Nanobody mutations against a DUF3168 domain-containing protein

A tyrosine in the middle of three consecutive tyrosines on one strand marks this site on a DUF3168 domain-containing protein from Coriobacteriaceae. All three CDR loops of the starting nanobody (VHH) touch it. Every structure and outcome here comes from computation, with nothing measured in an experiment.

Target sequence: MSTPDSTLDRIREALETVDDVVFYGTAAGLHESDPWDYTVFSREETRAKDNLTGFTNVYSVAMVRESYVPDGAAAEVIGAMTAIPGMRLDHGTAIGYYYTTKPGTKDVVEMMTLRFVKAVKS

Starting nanobody: QVQLVETGGGLVQAGGSLRLSCATSGFTIKDAVVGWYRQAPGKERELVASIIIFGFTMYADSVKGRFTISRDNAKNTISLEMNSLKPDDTAVYYCNIKQRGGGGEENWGQGTQVTVSS

Here is the predicted structure of the unmutated complex.
């Protein structure tokens, strides 16, 4: 594959420096008996620039923990992601925290969400 | 005020199918964690399926491959398609919406009864 190696590969490598388990798109292999301790990333959207001179790719990242997301985790993810050339935190979106119950249990799961943007050469 | 109305339950034979629907009002569901829960007699309420903020879906192991959660943001509805139903799926089913920071987690509707006969 002569792909540009692609930004997705670089994202995975970056996130693997801050988390042991990294998924693209979905945690499809995760079962109720497994620890819900992971980071997932995906392509969220591609935005055309106002004057159609190019595009911006938007990438979403969620860190998922059965206990608290550790203090400093947001900074670590941001540092790792922004080391990728041209990758920036999307300043138009707050870092979000969401809660759900691990399926089949009463265990509360915390999800920290971040959004990043990168300009795309056509 | 958020309101949740579950419909679509009923009695069905094992192997059958049902589609549950949840009408929501009071805010948009696009920016929330949405899910279906169930509670069987003598058991605690459990999460069955969920869609989180970026559209990732999560399922309890017991329903993976049989149930499909979906949402229609324009109609503010959440659906649960249930196939290959088993007697163990018998429960009252509830939808729920959790906003950023956990807001809205105490909003529950009346639920809809699903009974699967052998």
């Amino acid at each position: 594959m002569s792909t540009p190696d692609s930004t997705l590969d670089r994202i995975r490598e970056a996130l693997e420096t801050v988390d042991d388990v990294v998924f693209y798109g979905t945690a499809a292999g995760l079962h109720e008996s497994d620890p819900w301790d992971y980071t997932v990333f995906s392509r969220e959207e591609t935005r055309a620039k106002d004057n159609l001179t190019g595009f911006t790719n938007v990438y979403s990242v969620a860190m998922v923990r059965e206990s608290y997301v550790p203090d400093g985790a947001a900074a670590e993810v941001i540092g790792a992601m922004t080391a990728i050339p041209g990758m920036r935190l999307d300043h138009g979106t707050a870092i979000g925290y969401y809660y759900t119950t691990k399926p089949g249990t009463k265990d509360v799961v915390e999800m920290m969400t971040l959004r990043f943007v990168k300009a795309v050469k056509s | 005020q958020v309101q949740l109305v579950e419909t679509g339950g009923g009695l069905v034979q094992a192997g059958g199918s049902l589609r549950l629907s949840c009408a929501t009002s009071g805010f948009t569901i696009k920016d929330a964690v949405v899910g279906w829960y169930r509670q069987a007699p003598g058991k605690e309420r459990e999460l069955v399926a969920s869609i989180i903020i970026f559209g990732f879906t999560m399922y309890a192991d017991s329903v993976k491959g049989r149930f499909t959660i979906s949402r229609d943001n324009a109609k503010n509805t959440i659906s649960l398609e249930m196939n290959s139903l088993k007697p163990d799926d018998t429960a009252v089913y509830y939808c729920n919406i959790k906003q950023r920071g956990g807001g809205g987690e105490e909003n529950w509707g009346q639920g809809t009864q699903v009974t699967v006969s052998s």

Numbering runs sequentially along each chain and follows no antibody scheme. The central tyrosine is target Tyr98, against which binder Val33, Ile53 and Arg100 rest. Next to it, binder Gly101 forms a backbone-to-backbone hydrogen bond with target Tyr97. In the binder's CDR2, Ile52 meets target Met111, Phe54 lies on target Ser60 and Thr113, Phe56 covers target Gly25, Val40 and Ser42, and Met58 touches target Trp36.

The framework also takes part. Binder Glu44 forms a salt bridge with target Lys106, Leu47 sits against target Thr101 and Pro103, and Asp61 and Lys64 hydrogen-bond to the target loop from Leu30 to Glu32. Each candidate is built from and compared with the reference, the best design so far, which is initially this starting nanobody.

Candidate 1 is Phe54Gln/Phe56Asn, and predicted affinity decreases. In the reference, these CDR2 rings cover target Ser60, Thr113, Gly25, Val40 and Ser42. The smaller, polar amides probably bury that surface less well. The variant cannot be placed reliably on the target, however, so this reading rests on the old contacts alone.

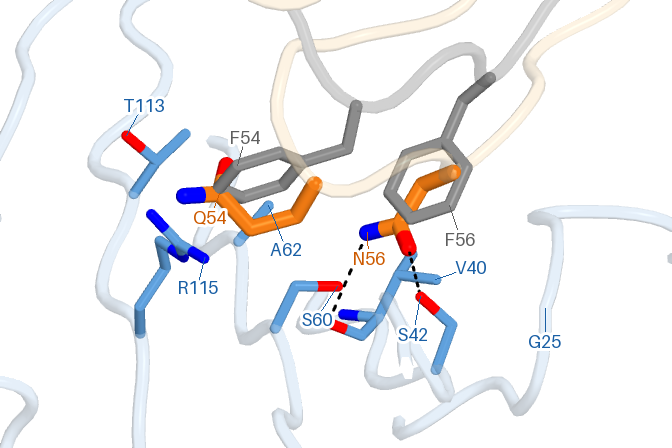
Phe54Gln/Phe56Asn near target Val40, Ser42, Ser60 and Thr113, with old side chains in gray, new ones in orange and target residues in blue. In every panel, a dashed line is a polar contact in that particular model; some don't hold up in repeat predictions, and the text doesn't count them.

With Ile53Phe/Phe56Ile/Gln99Asp/Arg100Phe, candidate 2, the modelled interaction gets weaker. Binder Ile53 and Arg100 originally lean on target Tyr98, Gln99 grazes it, and Phe56 lies over target Val40. Two added rings may crowd the tyrosine while position 56 loses its own ring, but no dependable pose emerges to separate these possibilities.

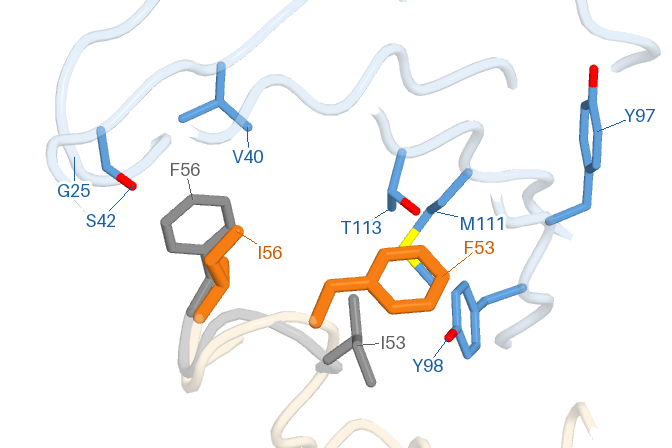
Phe56Ile and Ile53Phe, overlaid on the earlier design's pose, with target Val40, Ser42 and Tyr98.

Candidate 3, Phe54Met/Gly101Asp, lowers predicted affinity. A flexible chain replaces the flat ring on target Ser60 and Thr113, and a charged residue replaces the glycine bonded to target Tyr97. Glycine allows backbone angles that other residues resist, so aspartate could disturb that hydrogen bond. The new contacts remain uncertain.

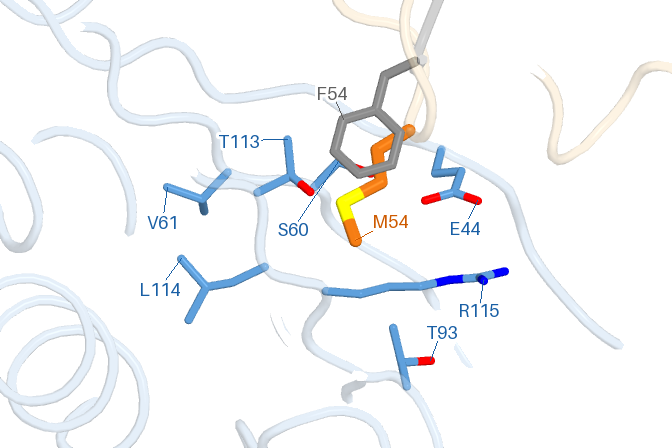
Phe54Met beside target Glu44, Ser60, Thr113 and Arg115.

Candidate 4 carries Asp31Asn/Ile52Leu/Arg100Leu/Gly102Tyr, and its modelled interaction is weaker. Binder Asp31 and Gly102 only skim target Tyr98 and Tyr99, respectively, whereas Ile52 presses on target Met111 and Arg100 on target Tyr98. Losing the long arginine or fitting a bulky ring into CDR3 could be costly. With four mutations and an unresolved pose, none can be singled out.

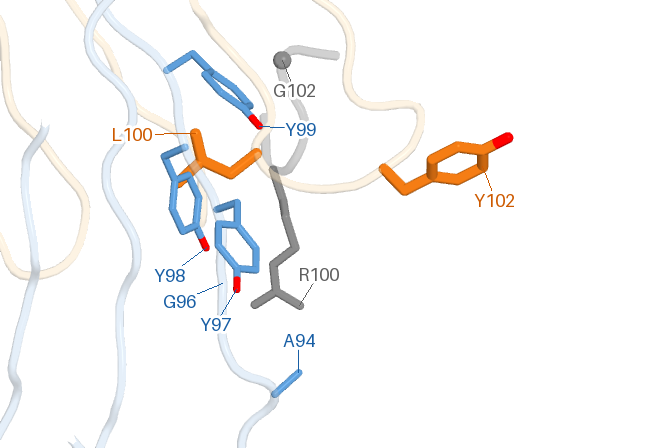
Arg100Leu and Gly102Tyr, overlaid on the earlier design's pose, along target Tyr97, Tyr98 and Tyr99.

For candidate 5, Arg100Met/Gly101Thr, predicted affinity decreases. Both CDR3 positions engage the target's tyrosine strand, one through its side chain on Tyr98 and the other through its backbone at Tyr97. Methionine lacks the flat, charged end that suits arginine to aromatic rings, and branched threonine restricts the backbone. Either might explain the loss, though the model offers no trustworthy arrangement to inspect.

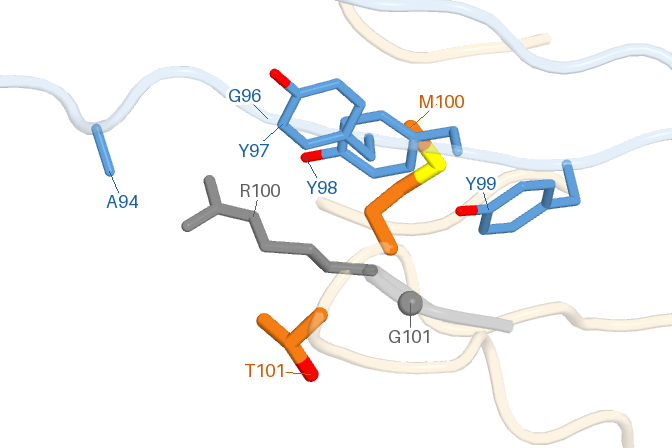
Arg100Met/Gly101Thr, superposed on the earlier design's pose, near target Gly96, Tyr97 and Tyr98.

Candidate 6 introduces Ile53Gly/Gly102Leu, and the modelled interaction gets stronger. Binder Leu102 now lies against target Tyr99, which glycine hardly reached. Gly53 gives up most of its contact with target Tyr98, but neighbouring Ile52 picks up target Tyr98 and Thr100, and Phe56 adds target Ser60. The gain may come from leucine covering an aromatic surface, from CDR2 settling differently around the glycine, or from both. This candidate becomes the reference.

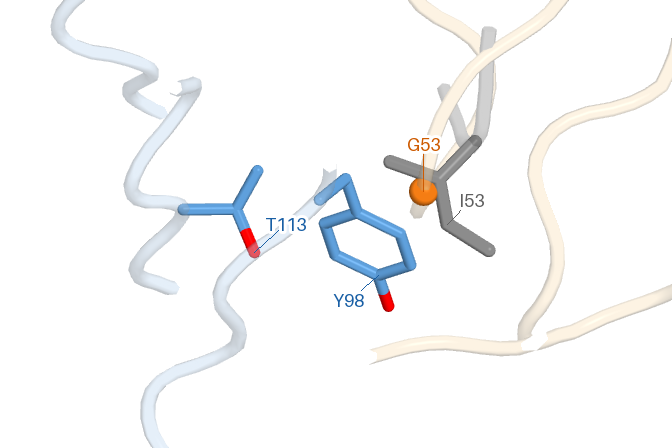
Ile53Gly with target Tyr98 and Thr113.

In candidate 7, Ile52Val/Met58Ile/Lys98Arg/Gly103Asn, predicted affinity increases. Binder Val52 keeps the contacts with target Tyr98, Thr100 and Met111, while Ile58 stays on target Trp36 and trades target Thr100 for Pro103. In CDR3, Arg98 rests on target Tyr99, which lysine only brushed, and position 103 still has no stable partner. Framework Tyr37 also gains a hydrogen bond to target Thr101. A closer fit of the compact CDR2 side chains and arginine's contact with the ring are both plausible contributors. All four mutations carry forward.

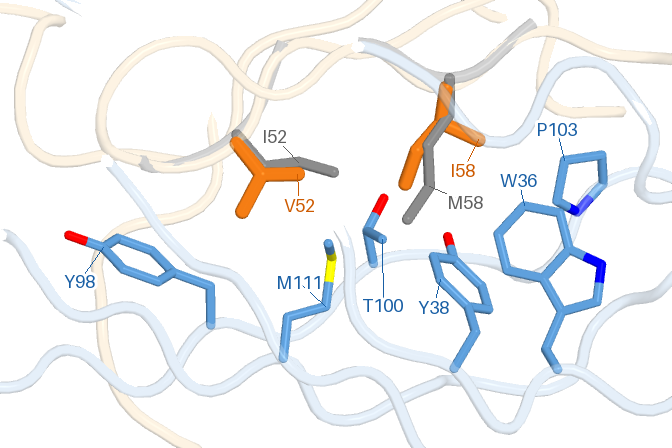
Met58Ile and Ile52Val among target Trp36, Tyr98, Thr100, Pro103 and Met111.

Arg98Ile/Leu102Met, candidate 8, makes the modelled interaction much weaker. It replaces both binder side chains that lie on target Tyr99, and the complex no longer has a well-defined geometry. Isoleucine lacks arginine's reach and charge, and methionine is more flexible than leucine, which suggests that hydrophobicity alone is not enough here.

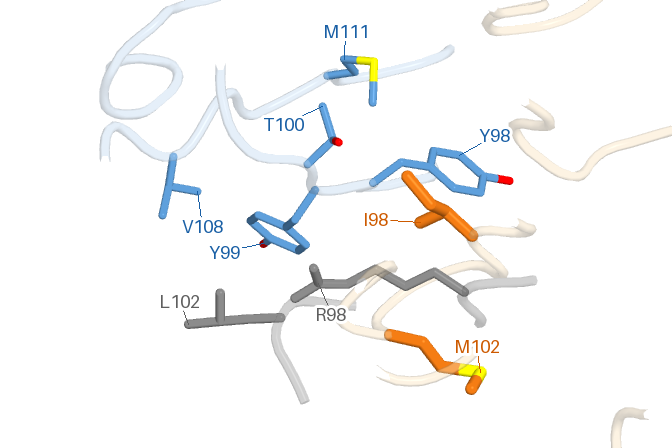
Arg98Ile/Leu102Met near target Tyr98, Tyr99 and Val108.

Candidate 9 is Phe56Asp/Tyr59Phe, and predicted affinity decreases sharply. In the current reference, binder Phe56 sits on target Val40 and Met111, while Tyr59 has only a glancing contact with target Pro103. Burying a carboxylate against nonpolar side chains is generally costly, making aspartate the likelier cause. The mutations are not tested apart, though, and the variant's placement is uncertain.

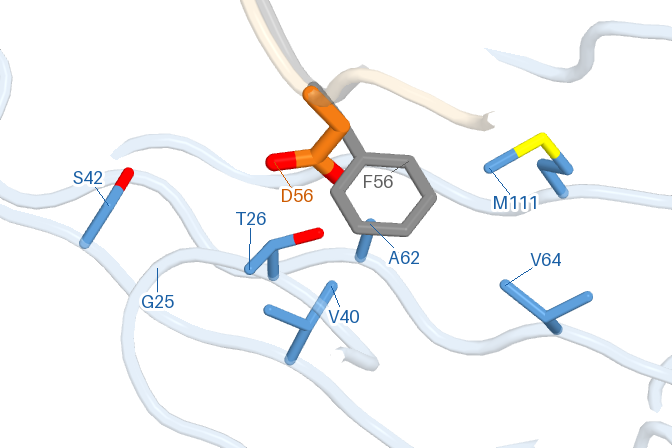
Phe56Asp, overlaid on the earlier design's pose, with target Gly25, Val40 and Met111.

With Arg98Tyr/Leu102Val in candidate 10, the modelled interaction gets far weaker. The binder's partners for target Tyr99 become an uncharged ring and a shorter branched chain. No reliable pose results, but valine may fall short of the target ring, and a rigid tyrosine may not follow the path that arginine takes.

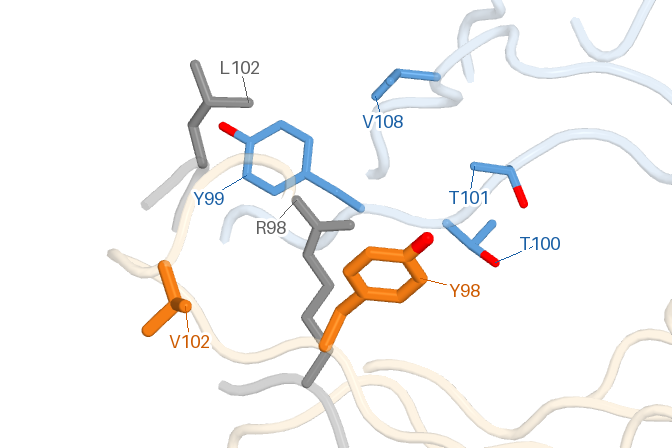
Arg98Tyr/Leu102Val beside target Tyr99, Thr101 and Val108.

Candidate 11, Val52Ile/Ile58Met, restores two starting residues, and predicted affinity decreases. Binder Ile52 touches the same target residues as valine, and Met58 keeps target Trp36 while moving from target Pro103 back to Thr100. Target Thr101 loses both its hydrogen bond with binder Tyr37 and its contact with binder Leu47. The Val52/Ile58 pair therefore appears to contribute to the gain in candidate 7, perhaps by letting the framework sit closer. Both residues stay in the reference.

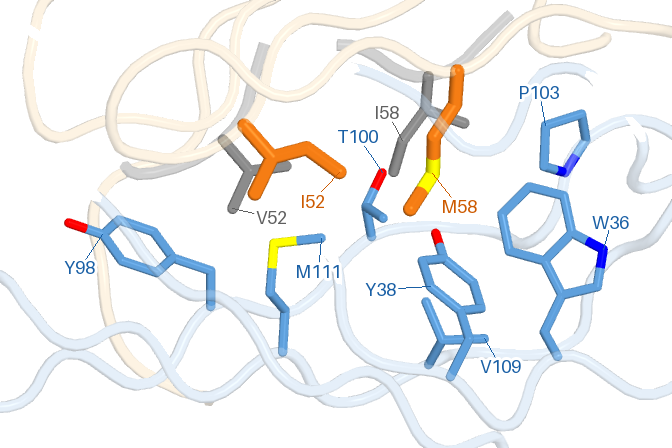
Ile58Met and Val52Ile with target Trp36, Thr100, Pro103 and Met111.

For Gly101Pro/Leu102Phe, candidate 12, the modelled interaction weakens greatly. Proline has no amide hydrogen and locks the backbone, so it could upset the pairing of binder position 101 with target Tyr97. Phenylalanine may also be too bulky for leucine's place on target Tyr99. Both ideas are inferences, since the new contacts cannot be assigned.

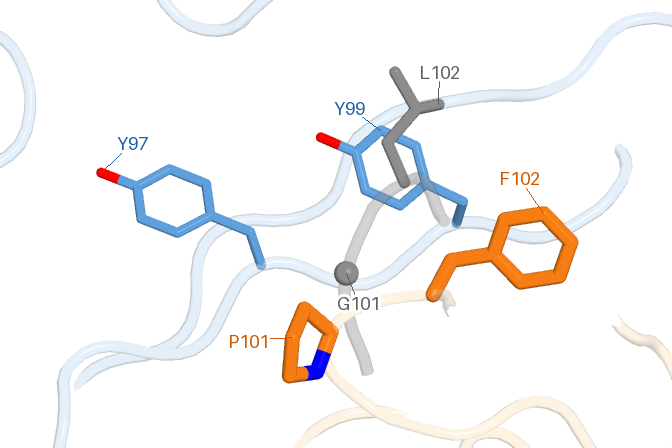
Leu102Phe and Gly101Pro, superposed on the earlier design's pose, beside target Tyr97 and Tyr99.

Candidate 13 carries Ile58Lys/Leu102Ile and shows a large decrease in predicted affinity. Lysine brings a charge to a position that contacts the largely nonpolar target Trp36 and Pro103. Isoleucine keeps leucine's size but branches nearer the backbone, which could alter the fit on target Tyr99. The pose is too uncertain to favor either account.

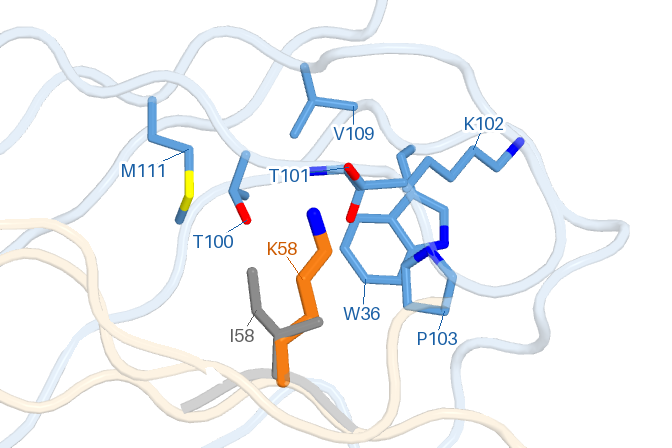
Ile58Lys, overlaid on the earlier design's pose, near target Trp36, Thr100 and Pro103.

In candidate 14, Arg98Tyr/Arg100Ser, the modelled interaction becomes much weaker. In the reference, binder Arg98 lies on target Tyr99 and binder Arg100 on target Tyr98. Serine probably cannot span the same distance, and neither replacement offers a positive charge to an aromatic face. The model finds no convincing way to dock this variant.

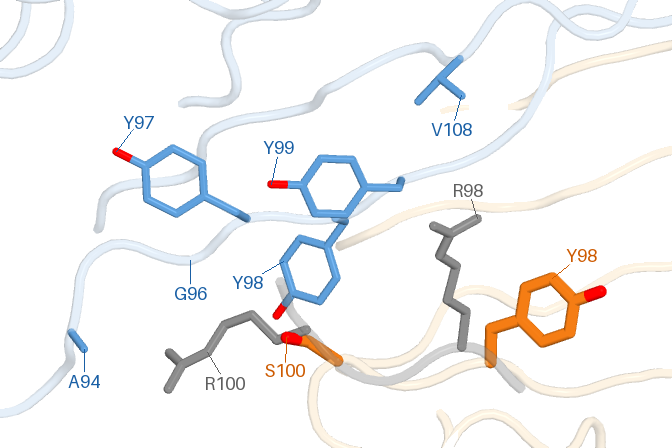
Arg100Ser and Arg98Tyr along target Tyr97, Tyr98 and Tyr99.

Candidate 15 is Arg98Trp/Arg100Val, and predicted affinity falls steeply. The same arginines give way to a large ring and a small hydrophobic residue, again leaving the geometry unresolved. Together with candidate 14, this suggests that target Tyr98 and Tyr99 suit long, cationic partners, although neither arginine is ever mutated alone.

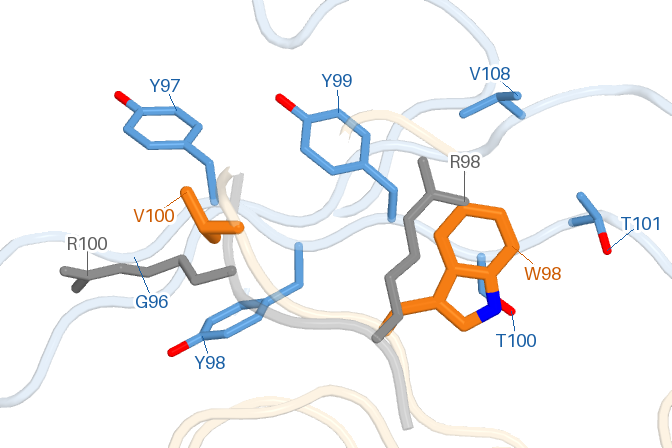
Arg98Trp/Arg100Val near target Tyr98, Tyr99 and Val108.

Candidate 16 has the single mutation Phe56Tyr, and the modelled interaction gets stronger. The ring stays on target Val40 and Met111, and the residue now forms a hydrogen bond with target Tyr38. Binder Ser50 also gains one with target Thr100. Here the improvement belongs to one mutation, whose added hydroxyl seems to find a polar partner without sacrificing the ring's packing. Tyr56 joins the reference.

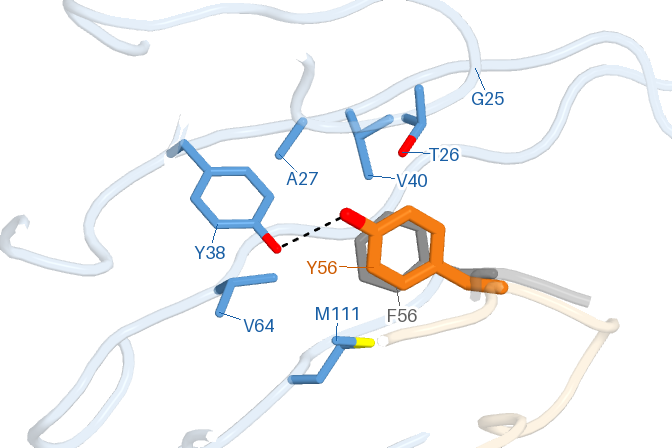
Phe56Tyr among target Gly25, Tyr38, Val40 and Met111.

With Val34Met/Val52Leu, candidate 17, predicted affinity increases. Binder position 34 has no lasting target contact before or after, and Leu52 keeps target Met111 while losing target Tyr98. Elsewhere, binder Ser50 settles against target Thr100, and Tyr56 leaves target Met111. These contacts do not clearly explain the gain. Leu52 also appears in the weaker candidate 4, a reminder that a group's outcome need not apply to each member. Both mutations are kept.

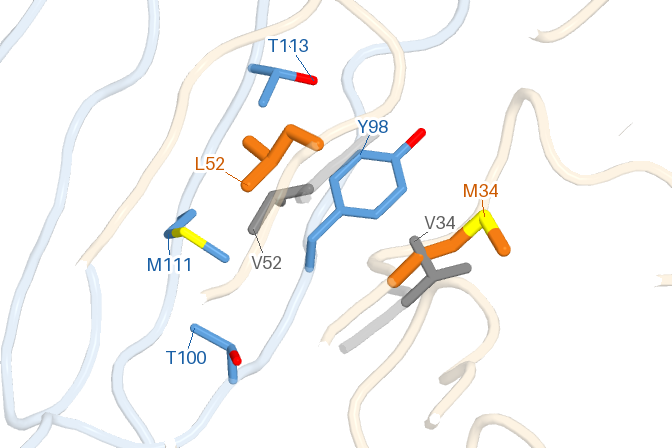
Val52Leu and Val34Met with target Tyr98, Thr100 and Met111.

Candidate 18 is Val33Pro/Arg98Val/Arg100Gln/Leu102Glu, and the modelled interaction gets far weaker. It changes binder Val33 and Arg100, both on target Tyr98, together with binder Arg98 and Leu102, both on target Tyr99. Removing two positive charges and adding a negative one probably suits these rings poorly, and proline may distort CDR1. Without a credible pose, the individual effects stay unknown.

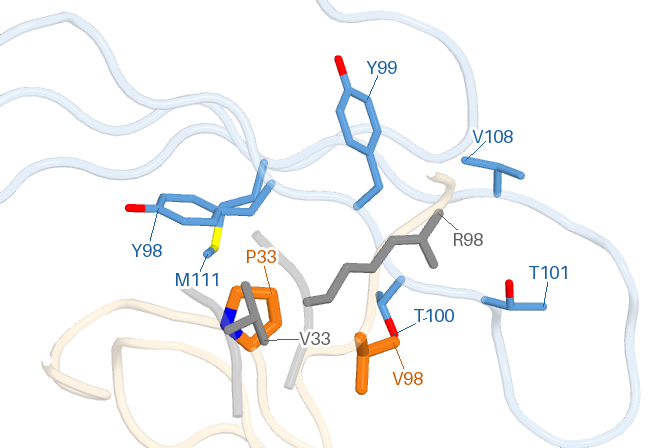
Val33Pro and Arg98Val near target Tyr98, Tyr99 and Thr100.

The best design overall is candidate 17, whose predicted affinity is far higher than that of the starting nanobody. It carries Val34Met/Ile52Leu/Ile53Gly/Phe56Tyr/Met58Ile/Lys98Arg/Gly102Leu/Gly103Asn, and its interface is modelled with confidence.

Final nanobody: QVQLVETGGGLVQAGGSLRLSCATSGFTIKDAVMGWYRQAPGKERELVASILGFGYTIYADSVKGRFTISRDNAKNTISLEMNSLKPDDTAVYYCNIRQRGLNGEENWGQGTQVTVSS

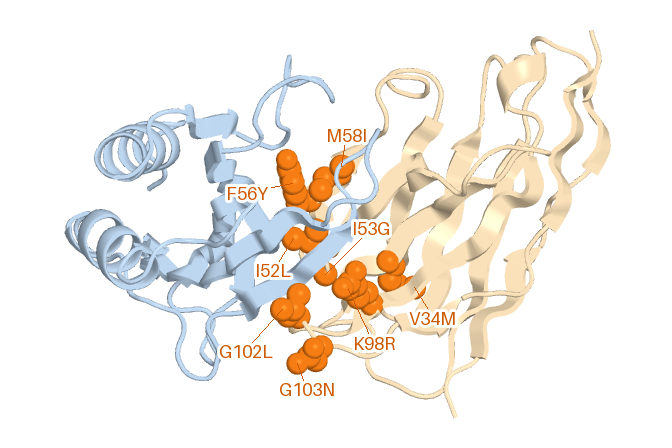
The whole final complex, with the target in pale blue, the binder in pale orange and side chains that differ from the start as orange spheres.

The predictions favor a binder that covers the target's tyrosine strand. Binder Val33 and Arg100 lie on target Tyr98, binder Arg98 and Leu102 lie on target Tyr99, and binder Gly101 pairs with the backbone of target Tyr97. Each of the two covered rings thus receives a long cationic side chain and an aliphatic one.

In CDR2, they favor aromatic residues at positions 54 and 56: phenylalanine over target Glu44, Ser60, Ala62 and Thr113, and tyrosine on target Val40 with a hydrogen bond to target Tyr38. Aliphatic residues suit binder position 52, against target Met111, and position 58, against target Trp36 and Pro103, while position 53 can do without a side chain. Binder Tyr37 and Ser50 add hydrogen bonds to target Thr101 and Thr100, and framework Glu44, Leu47, Asp61 and Lys64 retain their starting partners.

The predictions disfavor candidates that remove the CDR2 rings, put a charge at binder position 56 or 58, replace Gly101, or exchange the CDR3 arginines or Leu102. These cautions all come from combined mutations, so the best-isolated preference is for tyrosine over phenylalanine at binder position 56.